# Side chain changes in a minibinder against a nucleotidyltransferase

The target was a nucleotidyltransferase, or possibly one domain of it: MSRASTPRSVTVLETVRQRRADIARIASKHGARDVYVFGSVARGDARSDSDIDFLVTMDGGRSLLDLGGLWMDLEALLERKVDVVTRGGLAPRLRDRIEADAVPLL

The starting binder was: SEEVEEVLEKAEKKGLAKYVSKKKAIKIAKRVVEDLKKEGLSLKEEPEKYLIAFGILARQARTERRYGGEEEEEEEQ

Here is the predicted structure of the unmutated complex.
């Protein structure tokens, strides 16, 4: 039912873009850069309960704990479920597919 | 291993294993134990950090599956 969640109010991608400055602070805190959004949010077909998919590059020397902290802070900021995928952790074929969807955020 | 089994049990209790198959969950638990021990973290002293790491890898695996990274797994959790 499209009336309950009209595109004219605020899209999920627009919500993410409105928080760009806060996302930049969180990314810097955890050593992430080159932040992209991909998946349904980037394609414009996200539902109100869709996860937000981020593609990031982690600085050298960062651990799974930095990635976990990034994930937790992004979920707290955006008040919805978030997935974080690192560019370096992707097989080349998957990277190509994800990047085809991806739009830059930072 | 004892630590891998403990991580799996805790992850299952927290609902973190529902994102992946049992086989994948074992691989993730092994990766978490290996990586966090290299960081000097003890599972007994820092179990919450092990679960955070498990959760991020489990959700990443689900995302990779959506893009055709692993096609043998079922969709139900």
């Amino acid at each position: 039912m499209s009336r309950a969640s009209t595109p004219r109010s605020v899209t999920v991608l627009e919500t993410v873009r409105q928080r760009r400055a806060d996302i930049a602070r969180i990314a810097s805190k955890h050593g992430a850069r080159d932040v992209y959004v991909f998946g349904s949010v980037a394609r414009g077909d996200a539902r109100s309960d869709s996860d937000i998919d981020f593609l990031v590059t982690m600085d050298g020397g960062r651990s799974l704990l930095d990635l976990g902290g990034l994930w937790m802070d992004l979920e707290a900021l955006l008040e919805r479920k978030v997935d974080v995928v690192t560019r370096g952790g992707l097989a080349p074929r998957l990277r190509d597919r994800i990047e085809a969807d991806a739009v830059p955020l930072l | 291993s004892e630590e891998v089994e403990e991580v799996l049990e805790k992850a299952e209790k927290k609902g973190l294993a529902k994102y992946v198959s049992k086989k994948k969950a074992i691989k993730i638990a092994k990766r978490v134990v290996e990586d966090l021990k290299k960081e000097g973290l003890s599972l007994k002293e820092e179990p919450e950090k092990y679960l955070i790491a498990f959760g991020i890898l489990a959700r990443q695996a689900r995302t990779e599956r959506r893009y055709g990274g692993e096609e043998e797994e079922e969709e139900e959790q």

All structures and outcomes described here were computed rather than measured, so real binding may differ.

## The binder's third helix

The first design changed binder Ile52→Gln, and predicted binding moved neither up nor down. In the third helix, isoleucine had rested against target Gly68 and Met72. Glutamine kept those neighbours and also reached target Trp71, suggesting that a polar side chain could fit here. The starting binder remained the best design so far.

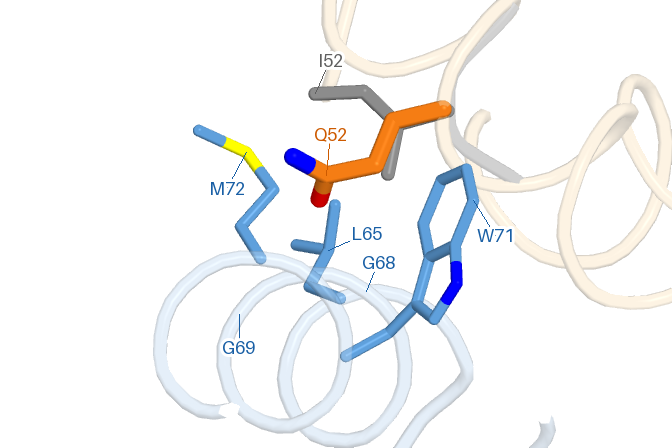
Binder Ile52→Gln, with the old side chain in gray, the new one in orange, and target residues including Gly68, Trp71 and Met72 in blue. Here and below, any dashes link polar atoms that lie close in one sampled model; the description keeps to bonds found in a majority of the models.

The binder bearing Tyr67→Arg was predicted to engage the target far less tightly than the best design so far. Tyrosine had lain against target Phe38, Arg97 and Ile98, with hydrogen bonds to Gly39, Arg97 and Asp101. With arginine, the binder could not be placed reliably. A positive charge may be unwelcome so near target Arg97.

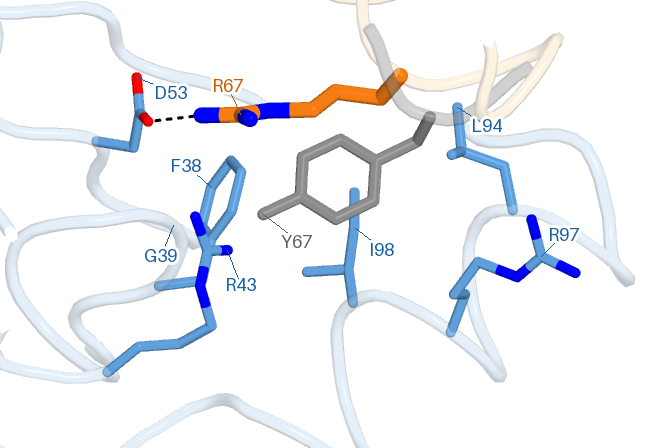
Binder Tyr67→Arg near target Phe38, Arg97 and Ile98.

The variant with Ile52→His and Gln60→Val lost a great deal of predicted affinity. Histidine met target Gly68, Trp71 and Met72, as glutamine had done harmlessly. Binder Gln60 had leaned on target Val85, whereas the shorter valine only grazed Val84. Lost reach at position 60 is a plausible cause, although neither change was tested alone.

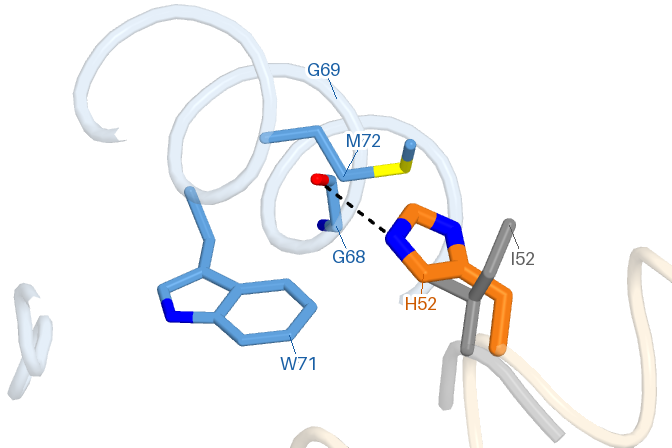
Binder Ile52→His beside target Gly68, Trp71 and Met72.

When the binder carried Ala53→Trp and Tyr67→Leu, its expected affinity fell steeply. Binder Ala53 had touched target Leu64, where tryptophan may have lacked room, and leucine could not reproduce the hydrogen bonding of the tyrosine hydroxyl. No dependable arrangement of the complex emerged, so either change, or both, could have been responsible.

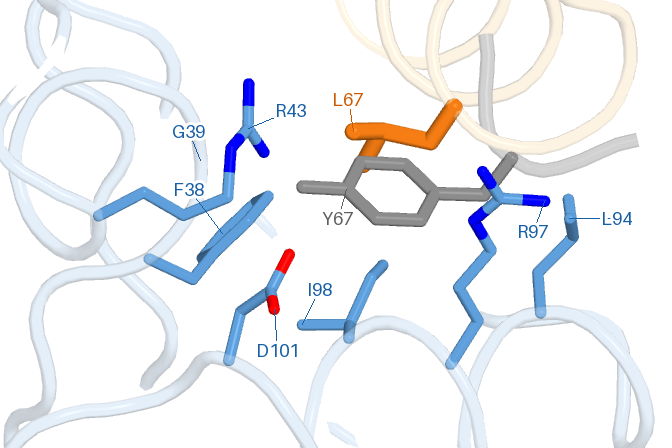
Binder Tyr67→Leu near target Phe38, Arg97, Ile98 and Asp101.

## Position 62 and the binder's loops

For Arg62→Asn, the predicted effect on binding was essentially none. Binder Arg62, in the third helix, had formed salt bridges with target Asp51 and Asp83. Asparagine made no lasting contact, and binder Glu39 also left target Ser63. The bridges may have been dispensable because binder Arg59 paired with the same aspartates. The change was not kept.

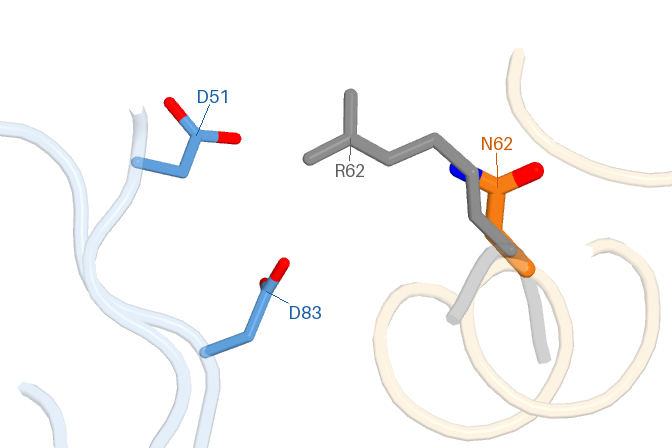
Binder Arg62→Asn with target Asp51 and Asp83.

With Tyr19→Glu and Gly69→Met, the binder was modelled as holding the target about as tightly as the best design so far. Both positions lay in binder loops. Position 19 had no persistent partner before or after, and methionine gave up only glycine's faint touch on target Leu94. Little of the interface was involved, and neither change was retained.

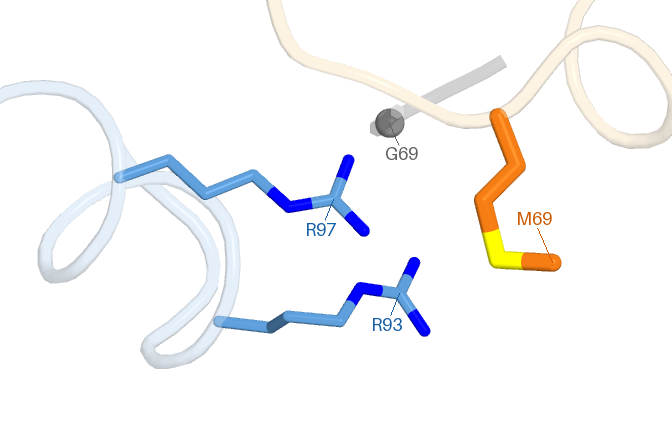
Binder Gly69→Met near target Arg93 and Arg97, with the old binder laid onto the new pose.

## The target helix and the neighbouring aspartates

The variant combining Ile56→Trp and Tyr67→Gly suffered a large loss of computed affinity. Binder Ile56 had sat against target Leu67 and Trp71, but the new complex was too uncertain to interpret. Tryptophan could have crowded that surface, while glycine removed the ring at position 67 and tends to loosen helices. These effects could not be separated.

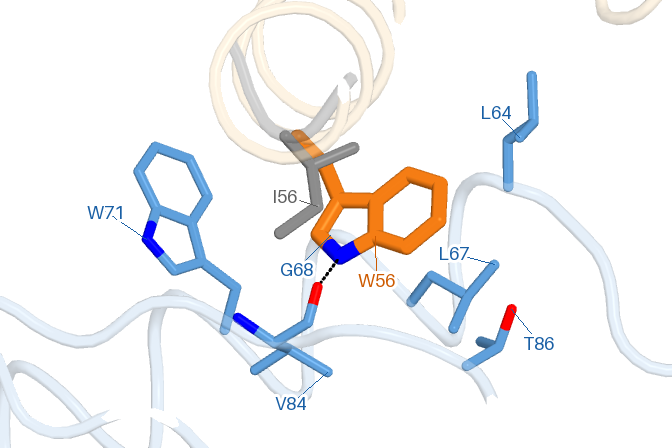
Binder Ile56→Trp facing target Leu67, Gly68 and Trp71.

Once the binder carried Ile52→Leu and Leu57→Tyr, its predicted affinity fell. Leucine added target Trp71 to the existing neighbours of position 52, tyrosine stayed on target Leu64, and binder Gln60 gained a hydrogen bond to the backbone of target Gly89. The contacts did not explain the decline, a reminder that added contacts need not improve a design.

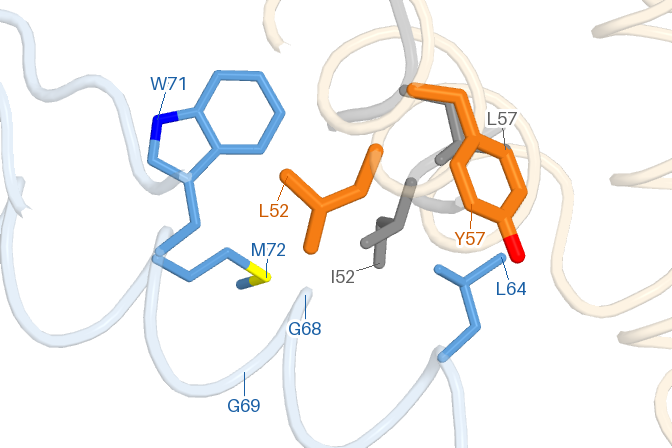
Binder Ile52→Leu and Leu57→Tyr along target Leu64, Gly68, Trp71 and Met72.

Arg59→Lys sent predicted binding in no clear direction. Binder Arg59 had bridged target Asp51 and Asp83 while lying against Trp71. Lysine preserved the Asp83 bridge and the Trp71 contact, which apparently sufficed, even though binder Asp35, Glu39 and Glu64 slipped off target Leu64, Ser63 and Leu90, respectively. Arginine stayed in the best design so far.

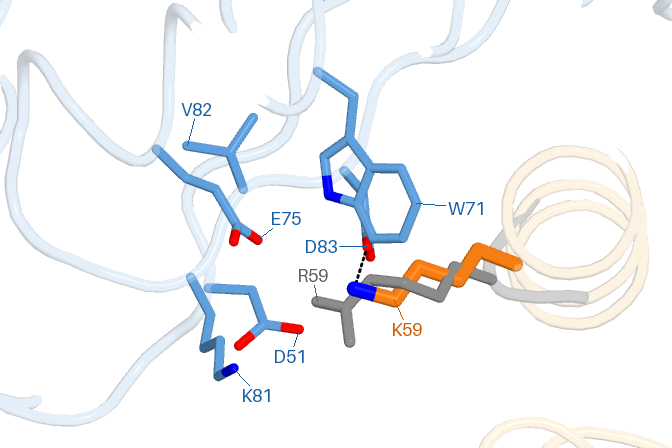
Binder Arg59→Lys among target Asp51, Trp71 and Asp83.

The binder bearing Lys49→Ala was expected to bind about as tightly as the best design so far. Lysine, early in the third helix, had rested on target Leu65, which alanine scarcely reached. Binder Arg59 also lost contact with target Trp71, and binder Tyr67 its hydrogen bond to target Gly39. A long side chain at position 49 seemed optional, but the change was not adopted.

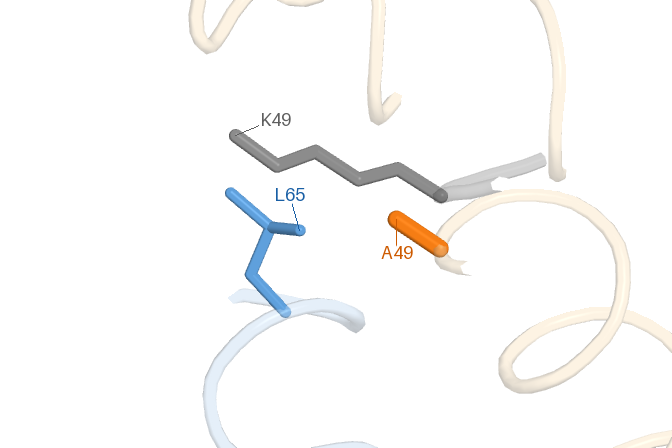
Binder Lys49→Ala beside target Leu65.

The variant pairing Lys49→Ala with Arg59→Phe lost predicted affinity. Phenylalanine still touched target Trp71 and Asp83 but could form no salt bridge, and new contacts between binder Gln60 and target Gly89 did not compensate. Because Lys49→Ala alone had been neutral, position 59 was the likely cause. Together with the tolerated lysine, this suggested that its positive charge mattered.

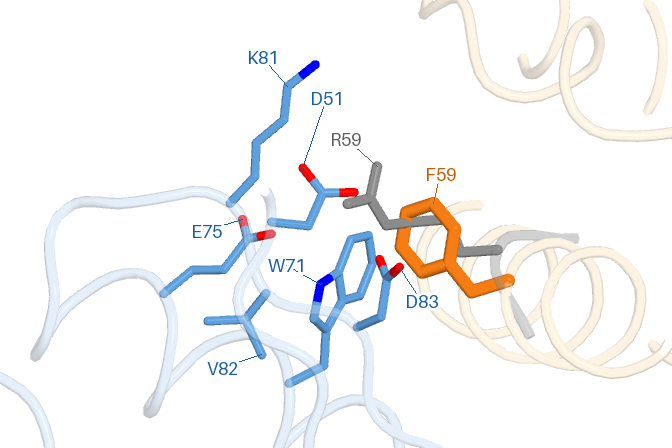
Binder Arg59→Phe among target Asp51, Trp71 and Asp83.

When the binder carried Lys49→Arg, its computed affinity held steady. Arginine lay against target Leu65 as lysine had, presumably because both offer a hydrocarbon stem to a nonpolar neighbour. The starting sequence was still the best design so far.

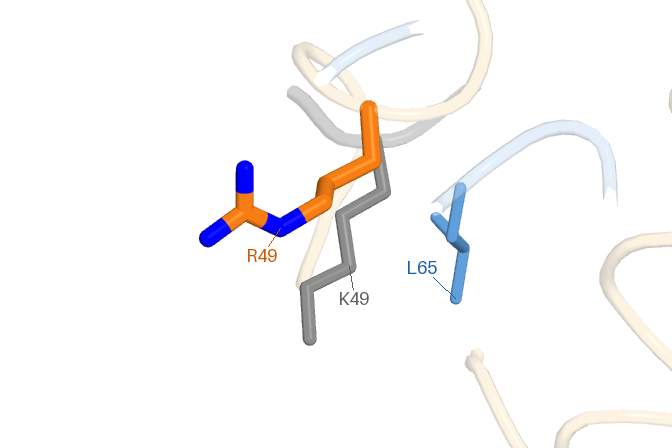
Binder Lys49→Arg beside target Leu65.

For Ile56→Ala, the direction of predicted binding was upward. Although smaller, alanine maintained the contacts with target Leu67 and Trp71, and binder Gln60 gained a hydrogen bond to the backbone of target Thr86. Removing a branched side chain may have let the helix settle more comfortably, and alanine also favors helical structure. The change was carried forward.

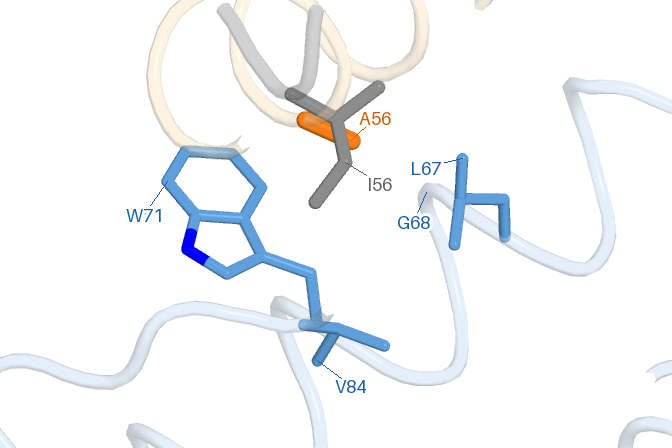
Binder Ile56→Ala facing target Leu67 and Trp71.

## The nonpolar patches around target Leu64, Met72 and Leu94

With Asp35→Leu added, the binder was predicted to engage the target far less tightly than the best design so far. Aspartate, in the second helix, had pressed against target Leu64, whereas leucine merely brushed it. Binder Ala56 lost target Trp71, although binder Arg59 gained a hydrogen bond to the backbone of target Val82. Despite its nonpolar neighbour, aspartate may have helped seat the binder.

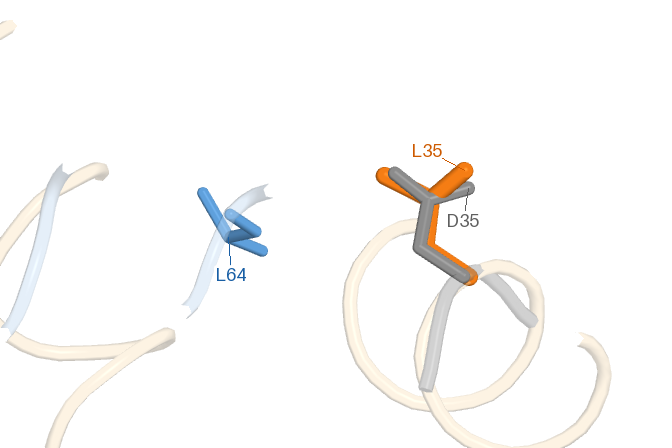
Binder Asp35→Leu next to target Leu64.

The Glu64→Asn variant lost modelled affinity. Binder Glu64, in the third helix, had spanned target Leu90 and Leu94. The shorter asparagine kept Leu94 and hydrogen bonded to the backbone of target Gly89, but gave up Leu90, while binder Tyr67 stopped leaning on target Arg97. Covering the leucines seemed to be worth more than the new polar contact.

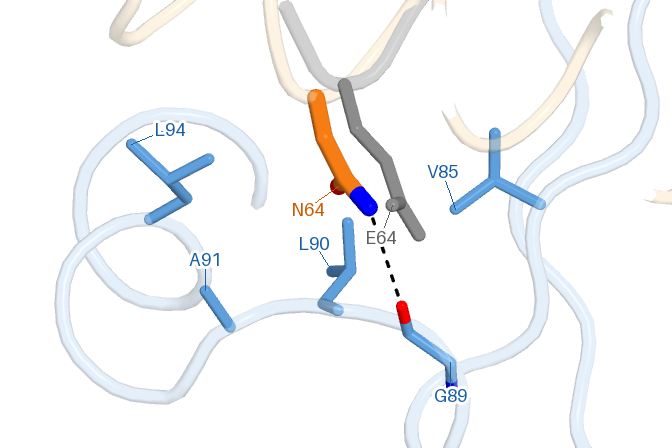
Binder Glu64→Asn near target Gly89, Leu90 and Leu94.

When the binder carried Ile52→Gln on top of Ala56, its expected affinity rose greatly, making this the best design so far. Glutamine touched target Gly68 and Met72 just as isoleucine had, so the contacts did not account for the gain. The same change had been neutral alongside Ile56. Positions 52 and 56 are about a helical turn apart, and the smaller neighbour may have let glutamine sit more favorably.

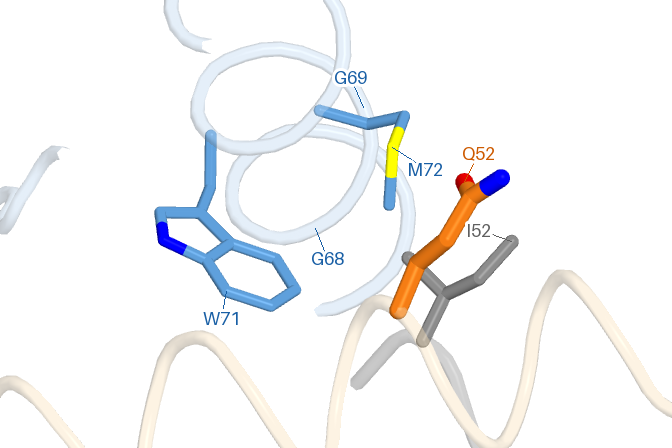
Binder Ile52→Gln beside target Gly68, Trp71 and Met72.

## The end of the third helix

Glu64→Ile and Tyr67→Glu together moved predicted binding upward. Isoleucine covered target Leu90 and Leu94 without glutamate's charge, plausibly a better match. Binder Glu67 retained contact with target Phe38 and Ile98 and a backbone hydrogen bond to Arg97, but lost tyrosine's bond to Asp101 and sat near the like charge of target Asp53. Binder Gln60 gained a further hydrogen bond to target Thr86. Neither change could be credited alone, and both were carried forward.

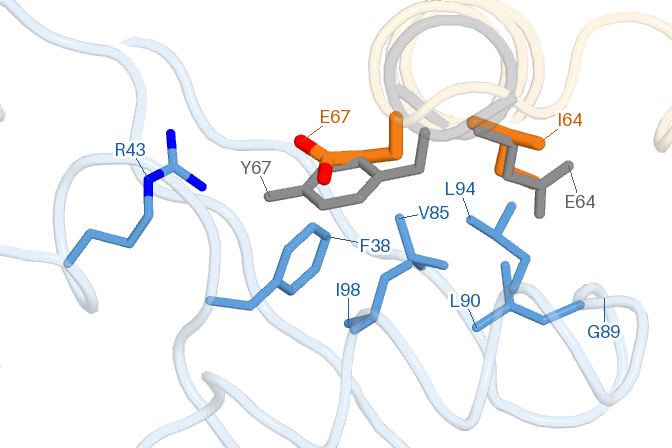
Binder Glu64→Ile and Tyr67→Glu with target Phe38, Leu90, Leu94 and Ile98.

The binder bearing Ala53→Leu and Gly68→Tyr was predicted to hold the target far less tightly than the best design so far. Leucine stayed on target Leu64. In the loop after the helix, glycine had only skimmed target Arg97, whereas tyrosine lay against Phe38, Leu94, Arg97 and Ile98. However, the binder shifted. Its Glu67 and Arg59 found new partners in target Arg43 and Val82, but its Leu36 and Thr63 left target Leu64 and Val85, and its Gln60 lost a hydrogen bond to target Thr86. Bulk at either position may have displaced it.

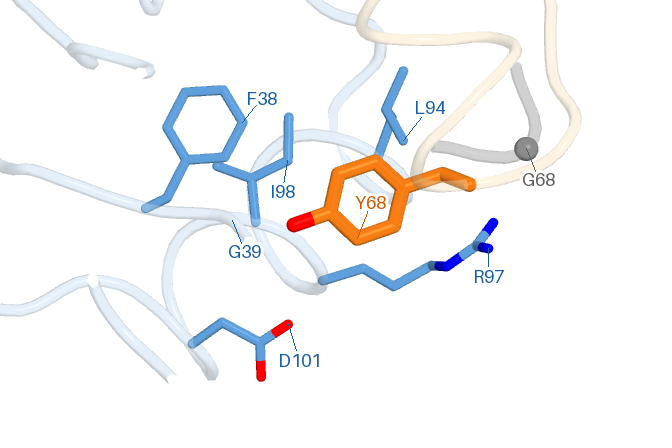
Binder Gly68→Tyr among target Phe38, Leu94, Arg97 and Ile98.

## The whole interface

The best design overall combined Ile52→Gln, Ile56→Ala, Glu64→Ile and Tyr67→Glu. Its interface was modelled with confidence, and its predicted binding was far better than that of the starting binder.

Its sequence was: SEEVEEVLEKAEKKGLAKYVSKKKAIKIAKRVVEDLKKEGLSLKEEPEKYLQAFGALARQARTIRREGGEEEEEEEQ

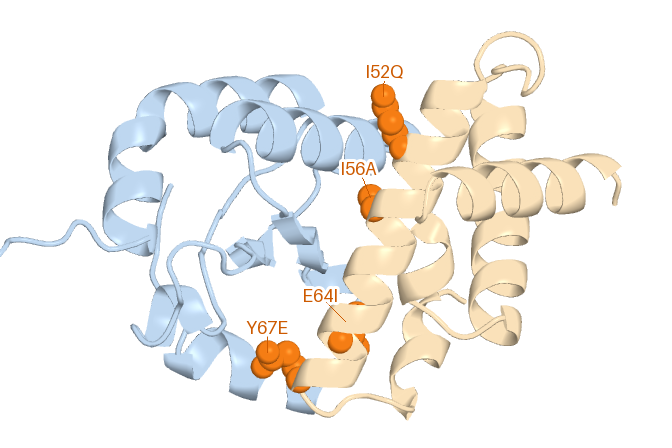
The final complex, with the target in pale blue, the binder in pale orange and the side chains that differ from the start as orange spheres.

The predictions favored a binder whose third helix carried most of the interface. Against target Leu67, Gly68, Trp71 and Met72, they preferred a small alanine at position 56 and, with that in place, glutamine at 52. Position 59 appeared to need a positive side chain for target Asp83, while the charge at 62 was dispensable in the starting binder. Binder Gln60 supplied reach and hydrogen bonding at target Val85 and Thr86, and binder Thr63 bonded to target Asp83.

Farther along, the favored pairing was a nonpolar Ile64 over target Leu90 and Leu94 with Glu67 beside target Phe38, so an aromatic ring at 67 was not essential. In the second helix, the predictions preferred Asp35, which in the final complex hydrogen bonded to the backbone of target Leu64, as a leucine side chain cannot.

They argued against leucine at binder position 35, an uncharged ring at 59, the short asparagine at 64 and arginine at 67. With less certainty, because these changes came in pairs, they also disfavored valine at 60 and added bulk at 53, 56, 57 or 68.